Side-chain replacements in a minibinder against a TPM domain-containing protein

The starting design is a 64-residue minibinder that lays its first helix across a largely helical face of a TPM domain-containing protein from Pseudomonadota.

Target sequence: MIALRLLPFLLLAGCGTAGTGPAAEASPTLPKLTGRVVDNADLLPPDKEALLERALLKTEQATRSQFVVVTLPSLNGRKIEEVGLELGRTWKIGRFDIDDGVMLIVAPTERQVRIEVGYGLEGVLRDEEAKAIITDTIIPRIRSGNMPGAILAGSAAIIREINVPGATP

Starting design: MFEIRKVNGKLKLRFKDDNPDFSPEVQEAFVELFQSFLEEEGITSPEEAVELLEEFGFDAKFIQ

This is the structural model for those sequences.
Amino acid sequence: MIALRLLPFLLLAGCGTAGTGPAAEASPTLPKLTGRVVDNADLLPPDKEALLERALLKTEQATRSQFVVVTLPSLNGRKIEEVGLELGRTWKIGRFDIDDGVMLIVAPTERQVRIEVGYGLEGVLRDEEAKAIITDTIIPRIRSGNMPGAILAGSAAIIREINVPGATP
Amino acid sequence: MFEIRKVNGKLKLRFKDDNPDFSPEVQEAFVELFQSFLEEEGITSPEEAVELLEEFGFDAKFIQ
Repeated sequence: MIALRLLPFLLLAGCGTAGTGPAAEASPTLPKLTGRVVDNADLLPPDKEALLERALLKTEQATRSQFVVVTLPSLNGRKIEEVGLELGRTWKIGRFDIDDGVMLIVAPTERQVRIEVGYGLEGVLRDEEAKAIITDTIIPRIRSGNMPGAILAGSAAIIREINVPGATP
Repeated sequence: MFEIRKVNGKLKLRFKDDNPDFSPEVQEAFVELFQSFLEEEGITSPEEAVELLEEFGFDAKFIQ
């Protein structure tokens, strides 16, 4: 037996425009893809950010591979691998059919770094090479307090690896 | 190969023109990146700059 009560007396409240406004800043949000350098953690002085942006553009022009650098103030309890996958899905870095994107992710609060490599670049920037860049180039400079140096040097090392002579038709 | 010169007390980098492994655009990117990186590290010694560039797998030479 379904006891459906009629609510014929529901007067309209004057809250027509007080609906779901912007959510509070309780949840972490991913930054927008505003360029080749998305310095959301403000780790780079403006002149270093501009320099890196130019270098990444020149690399894309030479290799056709899209390289993006992103900084995140905090992972807010998430694993950097999960954030990297979400950024990759949202930003769709690289060419769809080739999957030739690469992303350097730096999270300064957790002191974590990840290099997300598109499937089309795995033969060029292999896991062992990406790990070596993180452990030998990037992390030591983060530990010494040189975050701009870590990002610049890490980016240069990645560019060197993805710029393989004769690898691109 | 990087060539390193000291000009007005500052290190200046160039790529040697006979390196066919990198396009001119990538060579410019390396010069800008490593020049800025040397500044961030506070490196003013040509010998330290050579050592740093060699750590990244580049040949480097100081030119008087």

Along this helix, binder Ala29, Phe30, Leu33, Phe34 and Phe37 meet a surface that includes target Leu51, Ala55, Gly149, Ala153, Ala156 and Ile159, while binder glutamates pair with target Lys48 and Lys58. The second helix and the loop after it reach target Thr137 and Arg160. All structures and binding effects described here are computed, not measured. Each design is made from, and compared with, the best so far, termed the incumbent.

With the starting design as the baseline, F58W lowers predicted affinity. Binder Phe58 rests on target Arg160 from a loop. The larger indole may fit poorly there, but the variant cannot be placed reliably enough to tell.

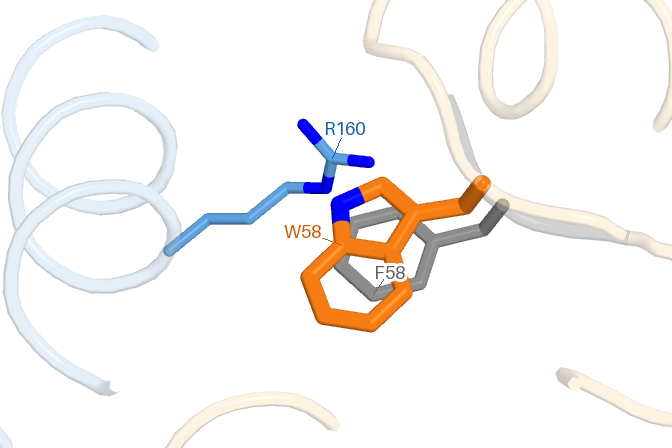
F58W beside target Arg160, with the old side chain in gray, the new in orange and target residues in blue. Each close-up shows one of several predicted models, with close polar atoms joined by dashes; the discussion ignores those that don't recur across predictions.

With F22L and E28Y together, modeled engagement likely fades. Binder Leu22 keeps the loop's contact with target Asn163, although neighboring Asp21 loses its backbone hydrogen bond there. On the first helix, Tyr28 gives up the packing and salt bridge of Glu28 with target Lys58. Either replacement could be responsible.

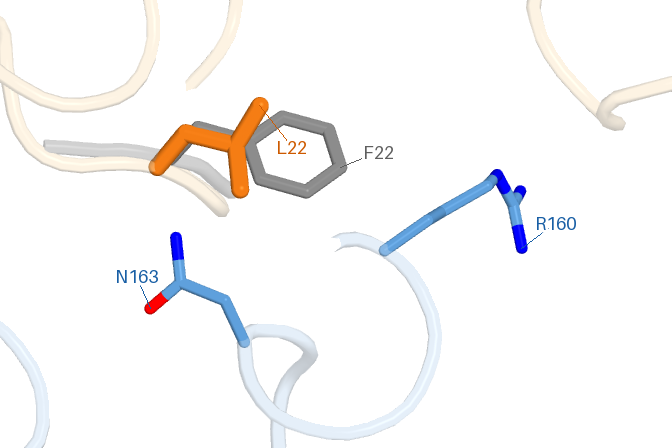
F22L with target Arg160 and Asn163.

The E41I variant's predicted affinity decreases sharply. Binder Glu41, late in the first helix, hydrogen-bonds to target Asn146. An isoleucine side chain cannot do so, and its branching is less suited to a helix, but without a dependable model of the complex these explanations remain tentative.

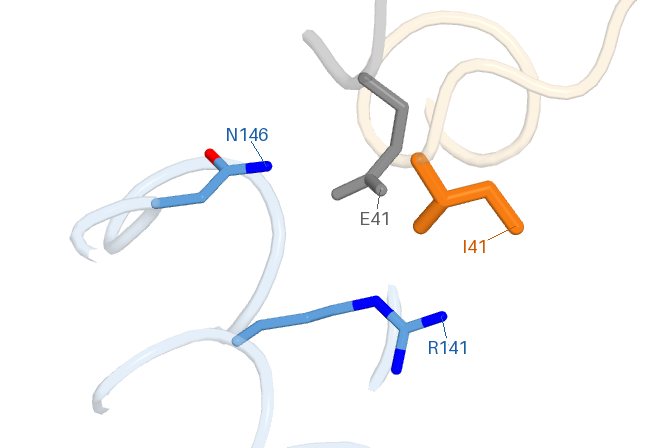
E41I with target Arg141 and Asn146.

The modeled complex suggests that V26I with E32D tightens binding greatly, and this design becomes the incumbent. Binder Val26 touches only target Asn163, whereas Ile26, one carbon larger, also reaches Thr59 and Ala62. Binder Asp32 retains target Leu51 and the Lys58 salt bridge but loses the bridge to Arg54. Fuller packing by Ile26 is a plausible cause, though neither replacement is tested alone.

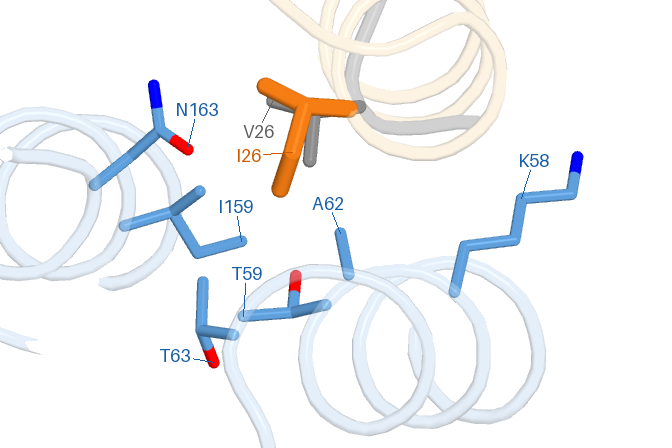
V26I among target Lys58, Thr59, Ala62, Thr63, Ile159 and Asn163.

Once S36A is made, the predicted interaction is strengthened, and the replacement is carried forward. Binder Ser36 hydrogen-bonds to target Lys48 and touches Leu51; alanine forfeits the bond but nestles against both residues and Leu152. A helix-favoring methyl group probably suits this partly nonpolar site better than a hydroxyl.

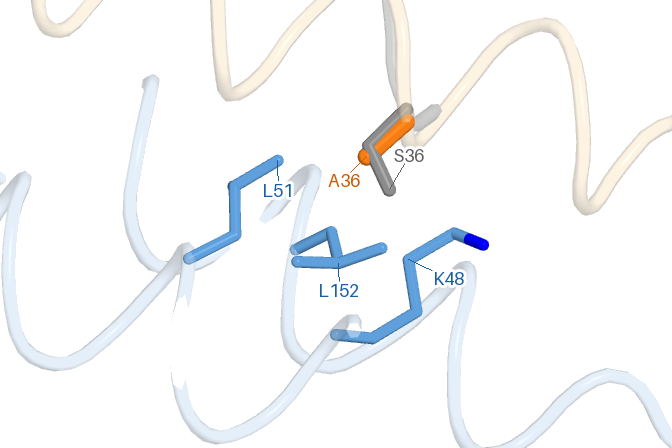
S36A with target Lys48, Leu51 and Leu152.

Against the new incumbent, D21E keeps computed affinity near baseline and is not adopted. In the binder loop, the backbone hydrogen bond from Asp21 to target Asn163 gives way to a glancing contact, which suggests that the bond contributes little.

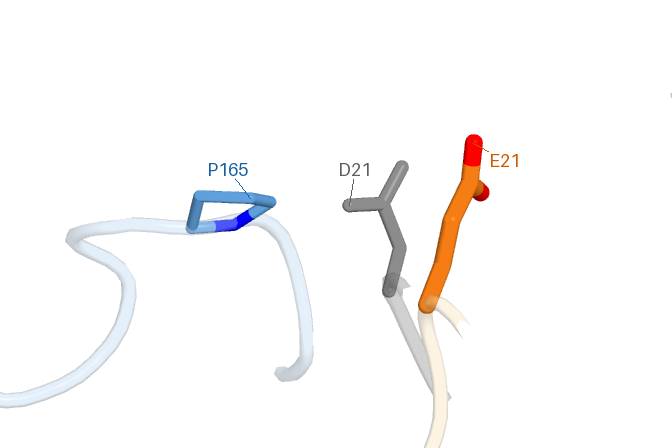
D21E near target Pro165.

Modeled engagement likely remains steady with E25Q and E28D, and the incumbent stands. Both first-helix positions still lie against target Lys58, but the shorter Asp28 forms no salt bridge. Elsewhere, binder Phe56 gains contact with target Ala157. The bridge appears dispensable, perhaps because binder Asp32 pairs with the same lysine.

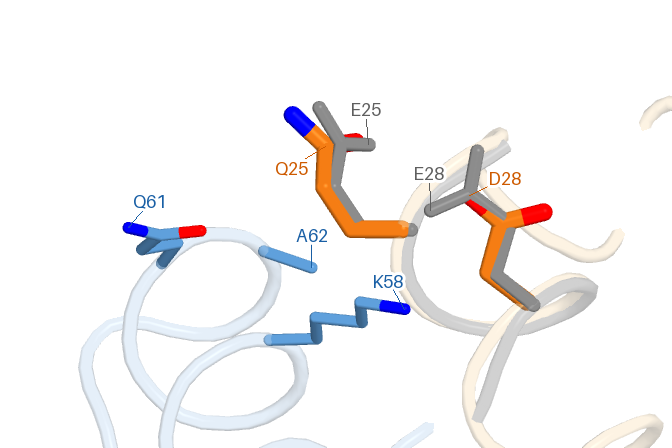
E25Q and E28D with target Lys58, Gln61 and Ala62.

The F37L variant's predicted affinity increases, making it the incumbent. Binder Leu37 keeps the ring's contacts with target Gly149 and Ala153 but no longer touches Arg141, which now forms a salt bridge with binder Glu55. Binder Ala29 regains target Lys58, binder Leu33 shifts from target Leu52 to Leu51, and binder Glu41 loses its hydrogen bond to target Asn146. The smaller side chain may let the helix settle while freeing the arginine for an acidic partner.

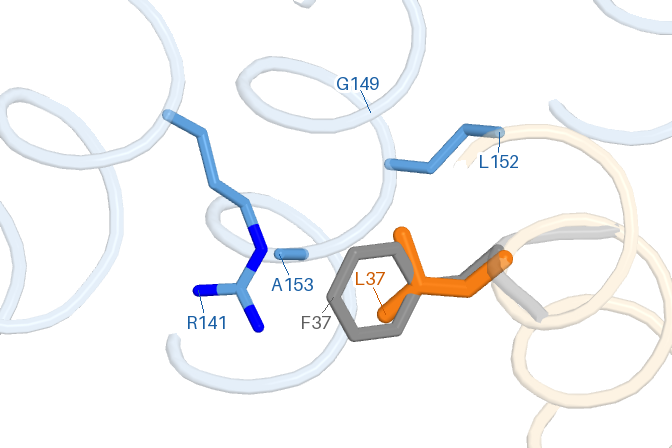
F37L with target Arg141, Gly149, Leu152 and Ala153.

The model suggests that E39Q leaves binding essentially unchanged. Binder Glu39 pairs with target Lys48 but lies near the like-charged Asp47; glutamine hydrogen-bonds to the lysine instead. Losing an attraction and a repulsion together may roughly cancel, and the glutamate stays.

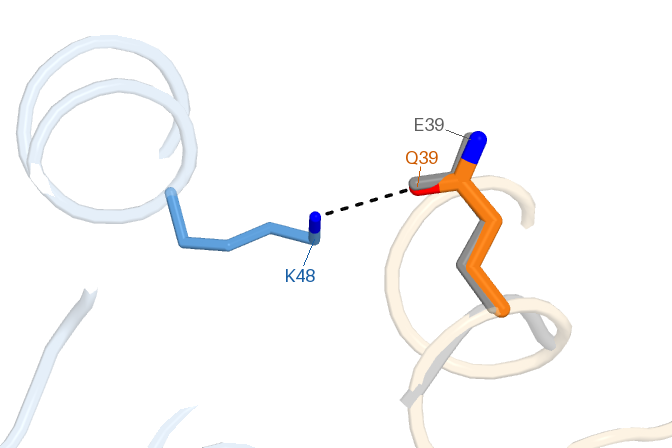
E39Q beside target Lys48.

Once D21P and A29V are made, the predicted interaction is preserved, and neither is retained. Binder Pro21 lacks the backbone bond to target Asn163 and only grazes Pro165. Binder Val29 adds target Ile159 to Ala55 and Lys58, but binder Glu25 and Glu28 lose their packing against that lysine, as binder Leu33 does against target Leu51. The added bulk may simply trade one contact for others.

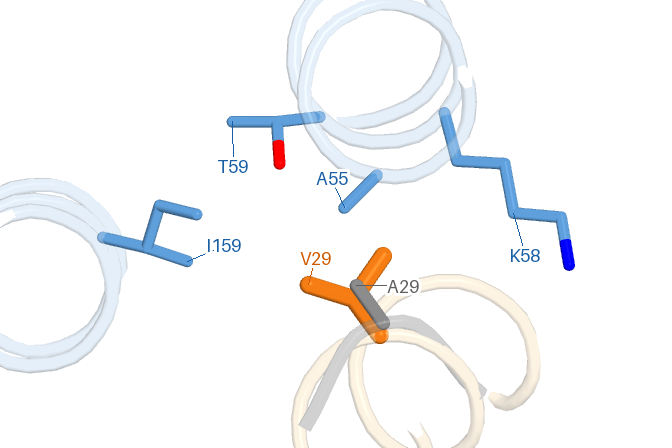
A29V with target Ala55, Lys58, Thr59 and Ile159.

Relative to the incumbent, E41Y holds expected affinity at about baseline and is set aside. Binder Glu41 by now forms a salt bridge with target Arg141; tyrosine instead lies across Arg141, Asn146 and Gly149. Binder Glu40 meanwhile leaves target Lys48 and gains contacts with Asn146. Charge at position 41 thus seems unnecessary here. Unlike isoleucine, tyrosine offers reach and a polar tip, although the two are tried in different backgrounds.

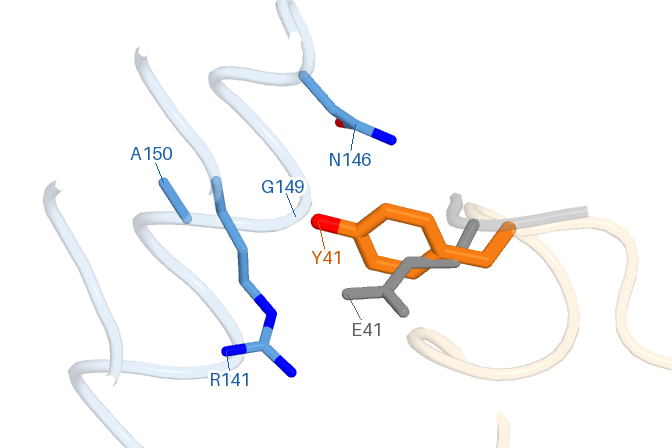
E41Y with target Arg141, Asn146, Gly149 and Ala150.

The F34N variant's engagement likely weakens in the model. Binder Phe34 covers target Ala156, whereas the small, polar asparagine finds no lasting contact. Binder Ala29 and Phe56 also lose target Lys58 and Ala157, respectively, so the ring may support packing beyond its own site.

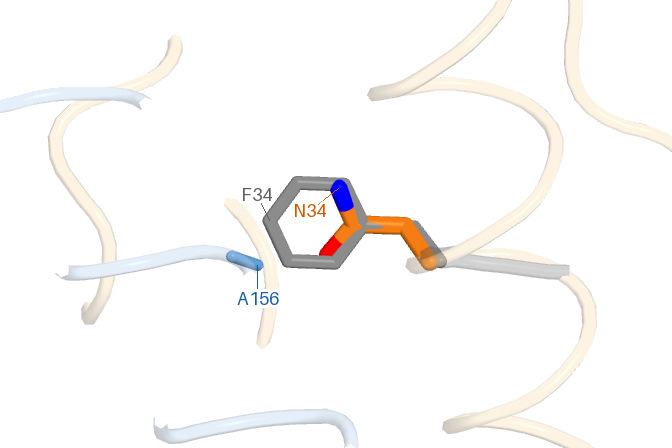
F34N beside target Ala156.

Predicted affinity is maintained with L33I and E55L, leaving the incumbent in place. Binder Ile33 keeps target Ala55 but exchanges Leu51 and Ala156 for Leu52 and Leu152. On the second helix, binder Leu55 loses the salt bridge to target Arg141 and makes no stable contact. Either that bridge matters little or the repacking compensates for it.

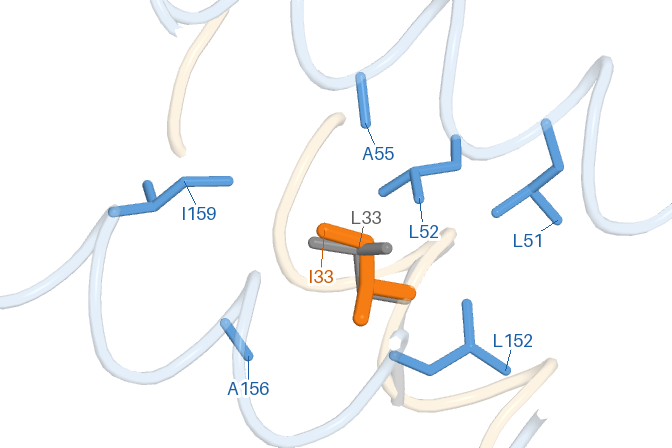
L33I among target Leu51, Leu52, Ala55, Leu152, Ala156 and Ile159.

The modeled complex indicates that D32S with L37E loosens binding severely. Binder Ser32 still touches target Leu51 but loses the salt bridge to Lys58. Binder Glu37 gains one to target Arg141, yet brings a charge against Gly149 and Ala153, where shedding water is probably costly. The two effects cannot be separated.

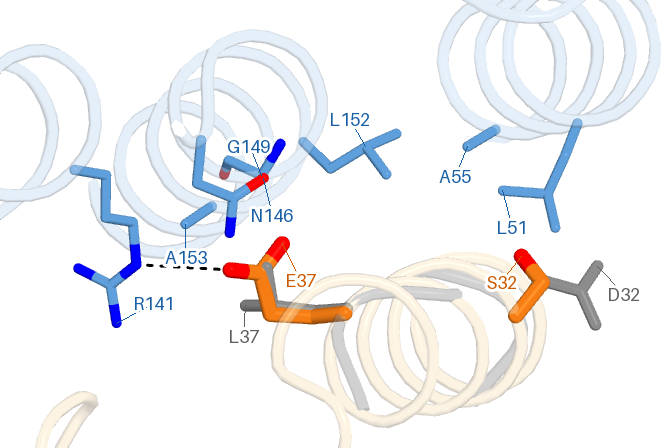
L37E and D32S with target residues including Leu51, Arg141, Gly149 and Ala153.

Once E25R is made, the computed interaction stays much as in the incumbent, which is kept. Binder Arg25 still lies against target Lys58 and adds packing and a hydrogen bond with Gln61, while binder Ala29 loses contact with the lysine. Tolerance of a reversed charge suggests a peripheral position.

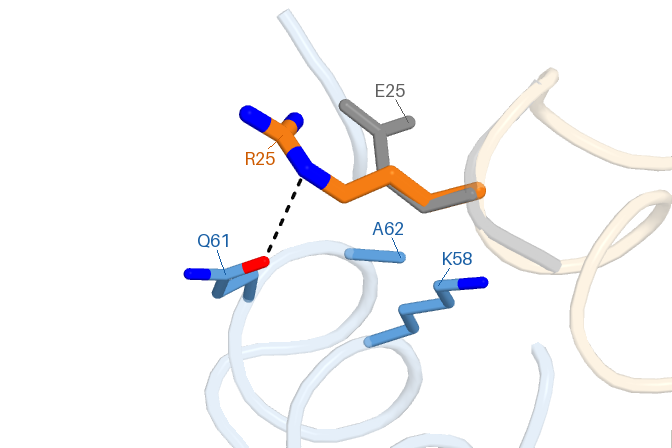
E25R with target Lys58, Gln61 and Ala62.

Compared with the incumbent, L33P with E55S greatly lowers predicted affinity, and no reliable bound arrangement emerges. The replacements remove binder Leu33, which contacts target Leu51, Ala55 and Ala156, and binder Glu55, which pairs with target Arg141. Since the earlier design containing E55L tolerates losing that bridge, disruption of the first helix by proline is the likelier cause, though it is not isolated.

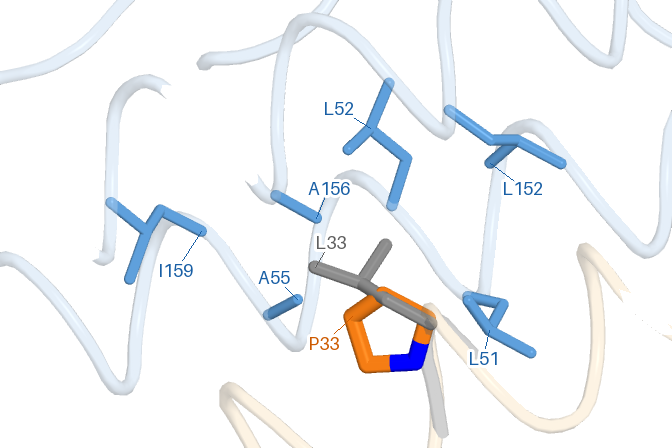
L33P laid onto the earlier design's pose, with target Leu51, Leu52, Ala55, Leu152, Ala156 and Ile159.

The best design overall carries V26I, E32D, S36A and F37L. It is predicted to bind far better than the starting design, with a confidently modeled interface.

Final design: MFEIRKVNGKLKLRFKDDNPDFSPEIQEAFVDLFQALLEEEGITSPEEAVELLEEFGFDAKFIQ

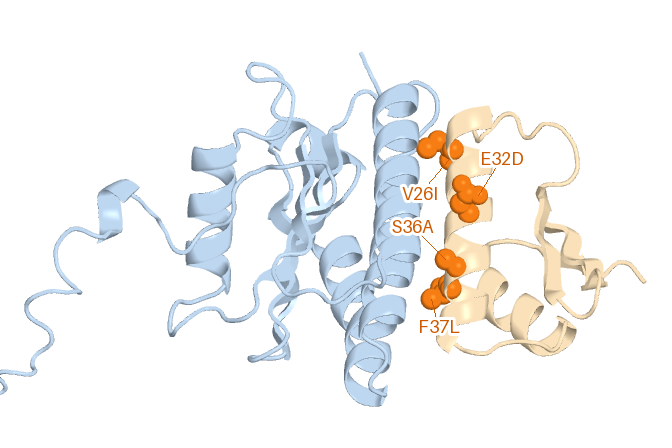
The final complex, with the target in pale blue, the binder in pale orange and side chains that differ from the start as orange spheres.

Against this target, the predictions favor an unbroken helix with a well-fitted nonpolar face. On the binder, that means alanine at 36 against target Lys48 and Leu51, leucine in preference to phenylalanine at 37 over target Gly149 and Ala153, an aliphatic side chain at 33, and phenylalanine at 34 over target Ala156. Binder Ile26, reaching target Thr59 and Ala62, is favored jointly with binder Asp32, which pairs with target Lys58. Binder Phe30, Phe56 and Phe58 complete the interface around target Arg160.

Acidic residues border this face and meet target Lys48, Lys58 and Arg141, but binder positions 21, 25, 28, 39 and 55 each accept some change without predicted gain. The predictions disfavor tryptophan at 58, isoleucine at 41 and asparagine at 34. On the weaker evidence of paired replacements, they also disfavor proline at 33, a charge at 37 combined with loss of the acid at 32, and leucine at 22 with tyrosine at 28.